Interviewer: A lysine on a helix of the target, deoxycytidylate deaminase from Rickettsiales, meets a 91-residue minibinder through both charge and packing.

The target is: MTMAYLVATKSKDPSSKVGAVIVGPDHEVISTGYNGLPRGLLDTKERYSKPLKYSLINHAEENAILNCSRIGTSTKGCHLYVPWIPCSLCTKSIIQSGIIEVIYHENWPGNSCKESDWAKSIELSNQMLKEAKVNLRSYTGNIIPITGMYQGKYFDLY

The starting binder is: HNNESYSQMMERQANQRFIRALRRYIEHLRRQMDDVRKLEQTELDLKQLLQVVQLIKAESDSDRFDRQLDRAMRRIRRLLRRVRRLRRENQ

Computed backbone of the complex, before any changes:
């Protein structure tokens, strides 16, 4: 989990910075990803702002999966570390990629959000993962202090 | 007055954040080697960290960032050799 937060520091998103790490069956790191514009697109303030960001910014977990596709490495049987519970859209990609476990971080500030659209997407994601027999668990190990960003605010991990 | 583009500034700042966080994590793992009970976990953490840095380096477009990553990888490799020695000494 610390490495997912380390990868998140590469995100250019001024609102929320999220990282993801994909780990193979032998504990090897096979991919990383962070939220951002697709490769080759010009960074502008408008593209990282509402409403364009909803159309242009890819999530960290999606980018980590697609990076494996780019290099020809299988995600089948792998474990995904991402601080937030994936939205329903990313959960489709997680299931189809053959990932068998998603590890989130309960202390990620957004995971306690009860707002309507987010909560509905998370409930749907939980159901999809259960049906597909993809394990969803919270990370319980130690995390070193790395500064994160959620909704334009910096936060420290302890 | 530097005439750095918005895109160049964002990339530079992202690289700086990553290097600061990476150096803190390397130093944390170095201190963790003082606890014999954590040597196995520390070796795994160093191996995985090296793999993360290698993946980030593959996407780099900055000579300065590449040199910073290379320096960090050399330090990680030295710590890996040290933790493997310490594990042998404590078996």
């Amino acid at each position: 989990m610390t490495m997912a937060y380390l990868v998140a520091t590469k995100s250019k998103d001024p609102s929320s910075k999220v990282g993801a790490v994909i780990v193979g069956p032998d504990h090897e790191v096979i991919s990383t990803g962070y939220n951002g514009l697709p490769r080759g697109l010009l960074d502008t303030k408008e593209r990282y702002s509402k409403p364009l960001k909803y159309s242009l910014i890819n999530h960290a977990e999606e980018n980590a999966i697609l990076n494996c596709s780019r290099i020809g490495t299988s995600t089948k049987g792998c474990h995904l570390y991402v601080p937030w519970i994936p939205c329903s859209l990313c959960t489709k990609s997680i299931i189809q990629s053959g990932i068998i476990e998603v590890i989130y971080h309960e202390n990620w500030p957004g995971n306690s959000c009860k707002e309507s659209d987010w909560a509905k997407s998370i409930e749907l994601s939980n159901q999809m993962l259960k049906e597909a027999k993809v394990n969803l668990r919270s990370y319980t190990g130690n995390i070193i202090p790395i500064t994160g960003m959620y909704q334009g605010k910096y936060f420290d991990l302890y | 007055h530097n005439n750095e583009s918005y895109s160049q500034m964002m990339e530079r700042q992202a690289n700086q954040r990553f290097i600061r966080a990476l150096r803190r994590y390397i130093e944390h793992l170095r201190r963790q080697m003082d606890d014999v009970r954590k040597l196995e976990q520390t070796e795994l953490d160093l191996k995985q960290l090296l793999q993360v840095v290698q993946l980030i380096k593959a996407e780099s477009d900055s000579d300065r960032f590449d040199r910073q990553l290379d320096r960090a990888m050399r330090r990680i490799r030295r710590l890996l050799r040290r933790v493997r020695r310490l594990r042998r000494e404590n078996q």

How should we read the results?

Designer: Structures and outcomes alike come from computer prediction, with nothing measured. That lysine, Lys10, faces the binder's first helix, while its second helix lies across target strand residues 29 to 32.

Interviewer: Binder Leu49 grazes target Met3 and Leu6, and Leu55 rests on target Ser31. Does L49Y+L55N strengthen binding?

Designer: No, predicted binding weakens. Tyr49 packs against Met3, and Asn55 hydrogen-bonds to target Thr32 and Asn67. Those bonds may not repay burying a polar group, though either replacement could be responsible.

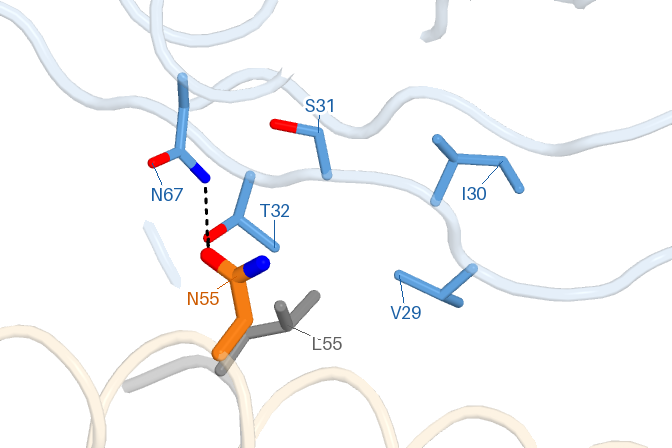
L55N near target Ser31, Thr32 and Asn67, with the old side chain gray, the new orange and the target blue. Only one of the repeated predictions is pictured each time, with dashes for its possible hydrogen bonds; some don't hold up in repeat predictions, and the text doesn't count them.

Interviewer: Binder Tyr25 touches target Thr2, Met3 and Ile144. Gln51 touches target Glu28 and Val29, hydrogen-bonding to the latter's backbone. Is Y25F+Q51L an improvement?

Designer: No, it's a predicted step backward. Both keep their packing partners, but leucine's side chain cannot make that hydrogen bond, a plausible cause.

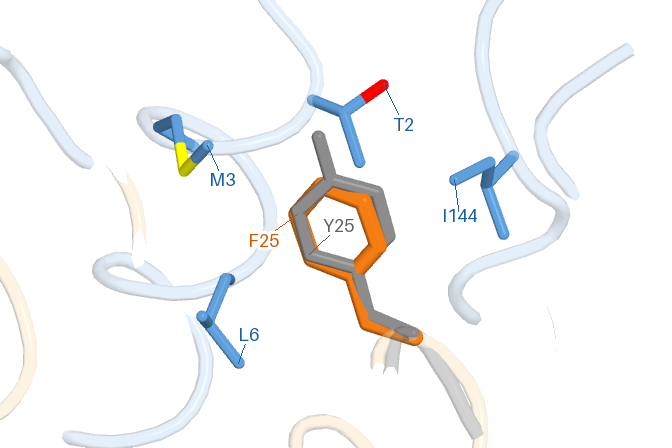
Y25F beside target Thr2, Met3, Leu6 and Ile144.

Interviewer: Suppose those same residues become Y25I+Q51D. What happens?

Designer: Binding is expected to improve, making this the current lead. Ile25 trades target Met3 for Leu6 and Ile146, and binder Ala21 also reaches Ile146. Asp51 keeps the Val29 backbone bond. A branched side chain may fit that hydrophobic patch better, but the replacements share the credit.

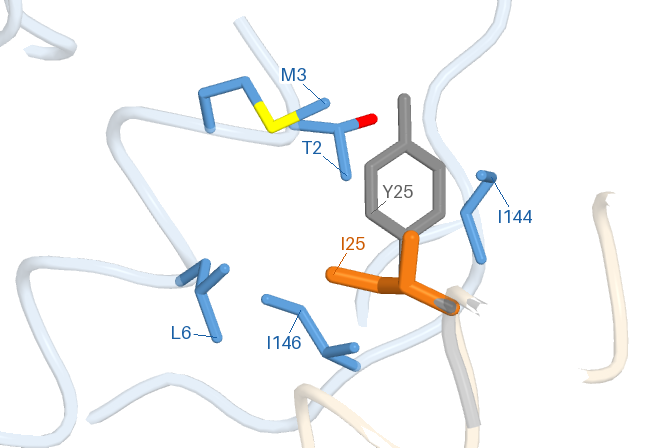
Y25I among target Thr2, Leu6, Ile144 and Ile146.

Interviewer: Binder Gln8 has no steady contact, and Ile56 brushes target Lys10 and Thr32. Does Q8E+I56M tighten the hold?

Designer: No, modelled binding stays roughly level. Glu8 makes no contact either. Met56 packs against Lys10, perhaps offset by binder Ala21 losing target Ile146 and Leu55 losing Thr32.

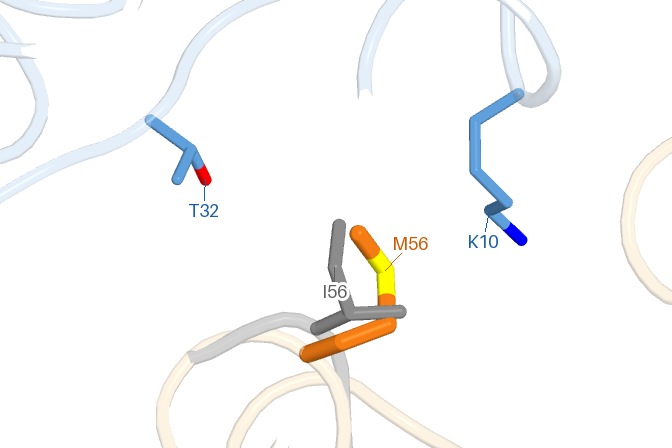
I56M beside target Lys10 and Thr32.

Interviewer: Neither Asp34 nor Glu43 of the binder steadily touches the target. Does D34R+E43D beat the current lead?

Designer: No, it's predicted to be on par. Both stay out of contact, which probably explains why even a charge reversal matters little.

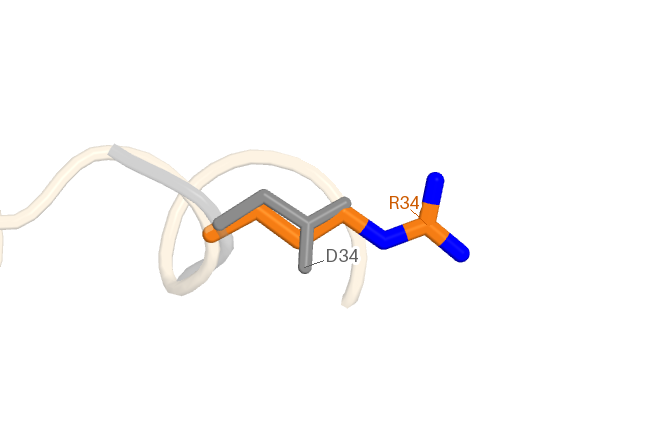
D34R, with no target residue close enough to draw.

Interviewer: Binder Tyr6 lies against target Asp43, Thr44 and Lys45, while Met33 has no steady partner. What would Y6E+M33L do?

Designer: The prediction barely moves. Glu6 keeps Thr44 and Lys45, and Leu33 stays unengaged. Binder Ser7 loses its hydrogen bond to Asp43, while Met10 gains Thr44, possibly compensating.

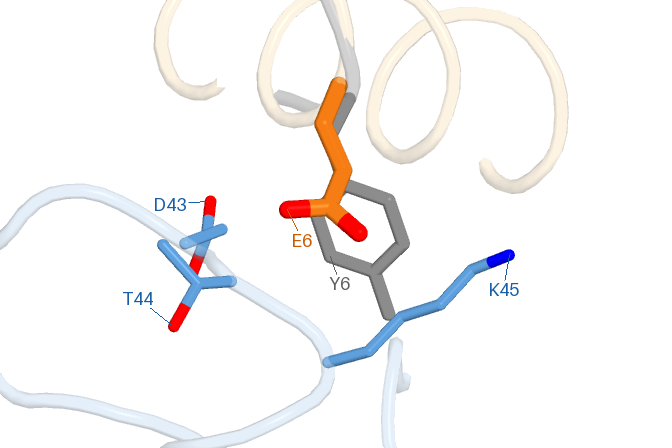
Y6E beside target Asp43, Thr44 and Lys45.

Interviewer: Does Y6E+I19M strengthen binding, given that binder Ile19 also lacks a steady contact?

Designer: No, computed binding stays about where it was. Met19 finds no partner, and Ser7 again loses its bond as the helix picks up other packing on that target loop. The ring at position 6 seems dispensable.

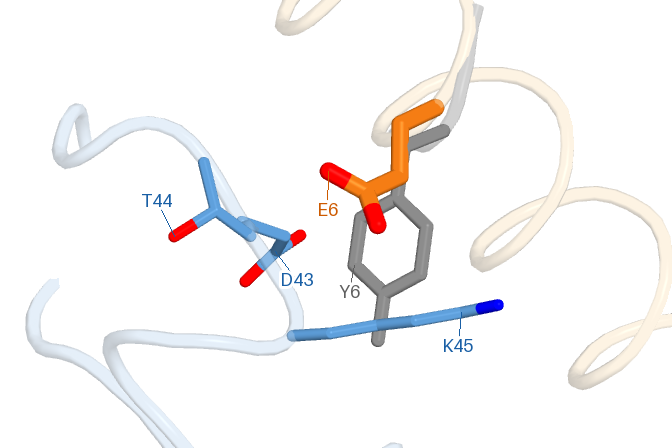
Y6E near target Asp43, Thr44 and Lys45.

Interviewer: Binder His28 touches target Ile144, and Leu44 touches target His27. Is H28N+L44K an improvement?

Designer: No, the two are comparable in the prediction. Asn28 keeps Ile144, Lys44 lets go of His27, and binder Arg24 gains packing on target Pro145. The His27 contact looks peripheral.

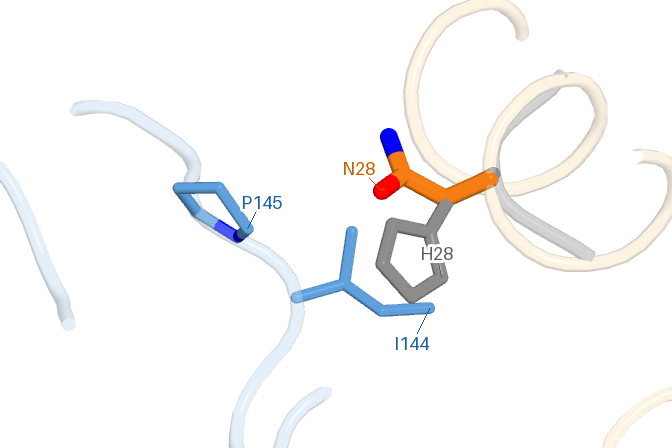
H28N beside target Ile144 and Pro145.

Interviewer: Binder Met10 sits against target Lys12 and Tyr48, and Leu55 now covers target Val29, Ser31 and Thr32. Suppose we introduce M10F+L55F?

Designer: Predicted binding drops. Phe10 adds target Asp43, while binder Tyr6 loses Asp43 and Thr44. Phe55 leaves Val29 and reaches target Asn67 and Ile71. Either ring may displace useful packing. Asn55 also appears in a weaker variant, hinting that leucine fits well here.

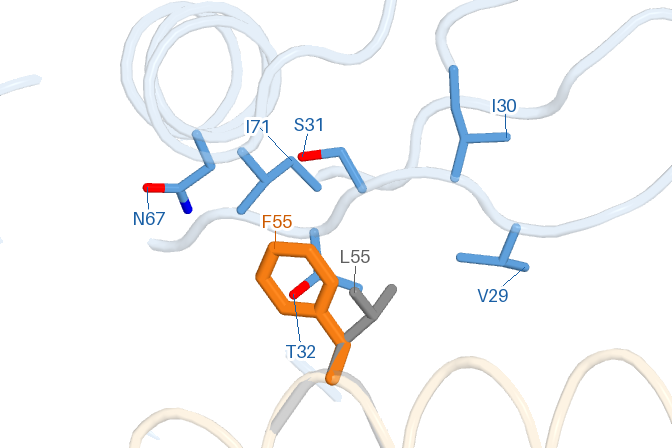
L55F near target Val29, Ser31, Thr32, Asn67 and Ile71.

Interviewer: Binder Asn2, in a loop, has no steady contact, and Leu22 packs against target Leu6. Does N2P+L22A strengthen binding?

Designer: Yes, predicted binding strengthens, and this becomes the current lead. Pro2 has no partner and Ala22 only skims Leu6, so contacts don't explain it. Proline might steady the start of the helix, and alanine favors helices.

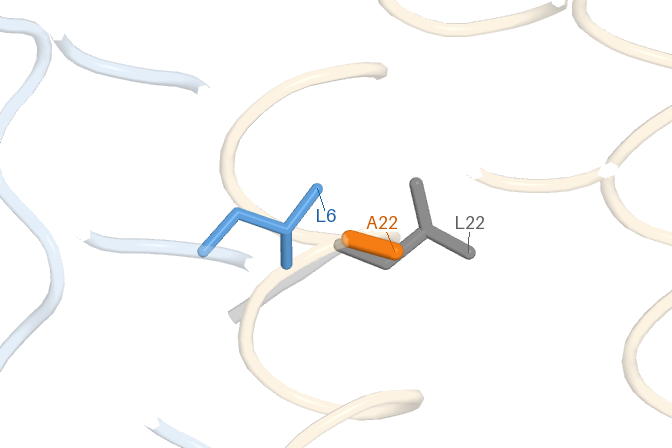
L22A facing target Leu6.

Interviewer: Binder Arg24 just reaches target Thr147, and Phe65, on the third helix, grazes target Lys10. Is R24Q+F65M better than the current lead?

Designer: No, it's expected to be about equal. Gln24 brushes target Pro145 and Ile146, and Met65 loses contact. Such faint contacts probably contribute little.

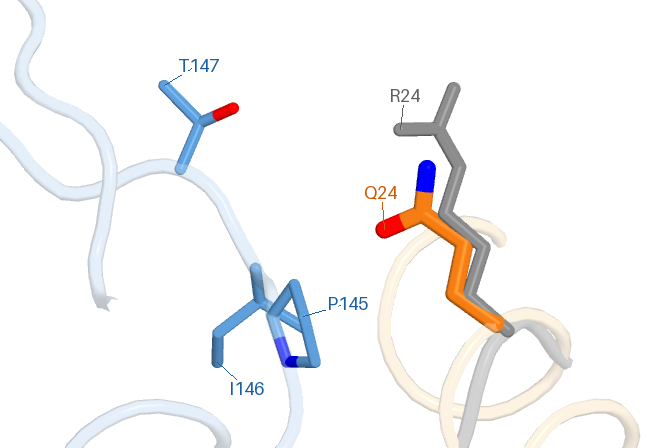
R24Q near target Pro145, Ile146 and Thr147.

Interviewer: Binder Glu11 forms salt bridges with target Lys10 and Lys12, and Glu59 with target Arg39 and Arg70. What would E11Q+E59D do?

Designer: Little changes in the prediction. Gln11 hydrogen-bonds to Lys12, and the shorter Asp59 keeps only Arg39. The lost bridges may be worth little because water competes for surface charges.

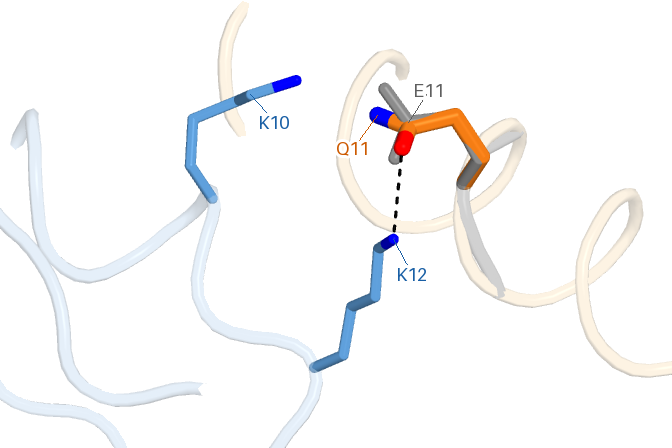
E11Q beside target Lys10 and Lys12.

Interviewer: Binder Ser7 hydrogen-bonds to target Asp43, and Leu49 now packs against target Met3. Does S7M+L49Y strengthen binding?

Designer: No, modelled binding gets weaker. Met7 merely touches Asp43, and Tyr49 adds target Leu6. Binder Met10 loses target Tyr48, and Glu59 loses Arg70. The Y6E variants shed the serine's bond without apparent cost, whereas both Tyr49 variants fall behind. That suggests the tyrosine is too bulky, though it never appears alone.

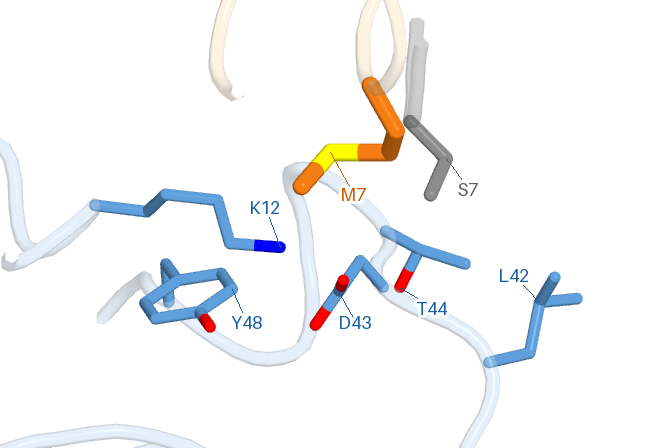
S7M near target Leu42, Asp43 and Thr44.

Interviewer: Binder Arg17 hydrogen-bonds to the backbone of target Thr9 and Ser11. Gln48 does likewise with target His27 and packs against Met3 and Val29. Is R17K+Q48F an improvement?

Designer: No, it's a large predicted step backward. Binder Lys17 loses the bonds and packing but stays near the like charge of target Lys17. Phe48 keeps its packing without the hydrogen bond. Arginine's broad tip and glutamine's amide probably anchor separate helices, though their contributions can't be separated.

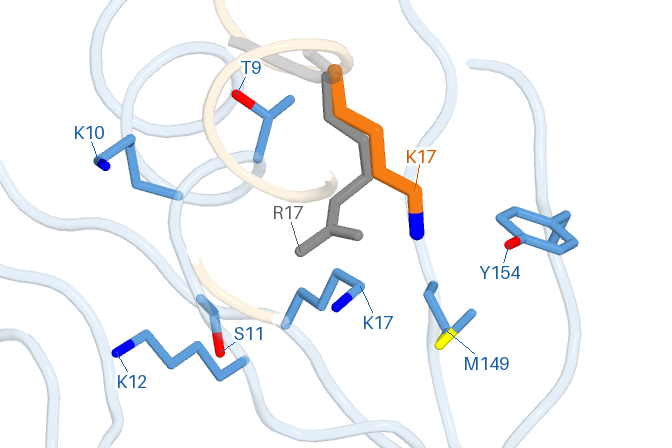
R17K near target Thr9, Ser11 and Lys17.

Interviewer: Binder Met10 touches target Lys12 and Tyr48, and Ala22 skims target Leu6. Suppose we introduce M10L+A22L?

Designer: Expected binding hardly shifts. Leu10 keeps both partners and adds target Asp43, and Leu22 restores packing on Leu6. That casts doubt on alanine driving the earlier gain, unless Leu10 masks a loss.

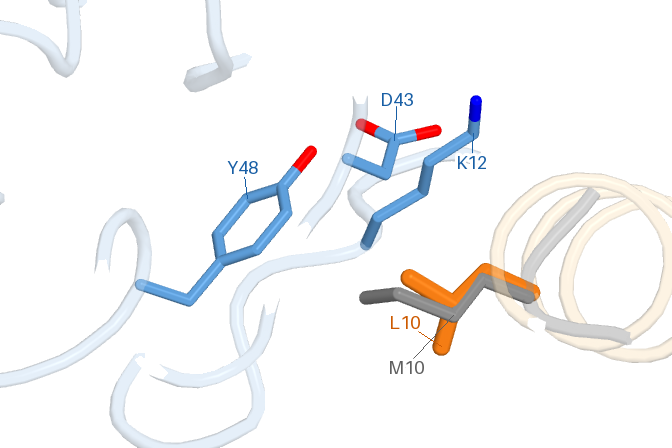
M10L beside target Lys12, Asp43 and Tyr48.

Interviewer: Which design comes out best?

Designer: The one carrying Y25I+Q51D and N2P+L22A, with a confidently modelled interface and stronger predicted binding than the start.

Its sequence is: HPNESYSQMMERQANQRFIRAARRIIEHLRRQMDDVRKLEQTELDLKQLLDVVQLIKAESDSDRFDRQLDRAMRRIRRLLRRVRRLRRENQ

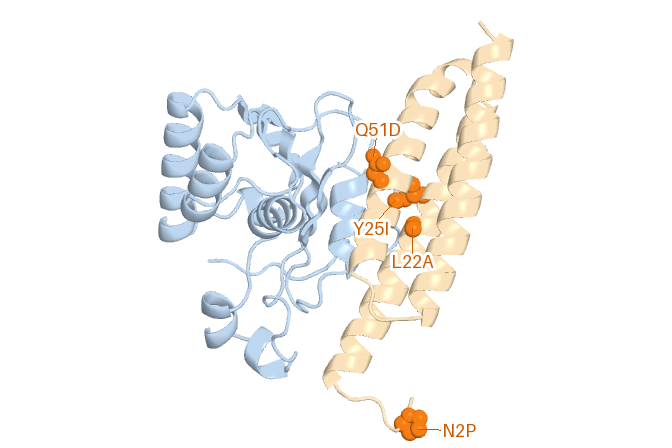
The final complex, with the target pale blue, the binder pale orange and side chains that differ from the start as orange spheres.

Interviewer: What does this target want from a binder?

Designer: The predictions favor side chains that hydrogen-bond to its backbone: Arg17 to target Thr9 and Ser11, Gln48 to His27, and Asp51 to Val29. They also favor aliphatic packing, with Ile25 against target Leu6, Ile144 and Ile146, Leu49 against Met3, and Leu55 along the strand. Binder Phe18 and Val52 add packing and Asn15 bonds to target Lys10, but none of them is varied.

Binder positions 6, 11, 28 and 59 look tolerant. Since every replacement comes paired, the warnings are provisional: avoid giving up the backbone bonds, tyrosine at 49, and asparagine or phenylalanine at 55.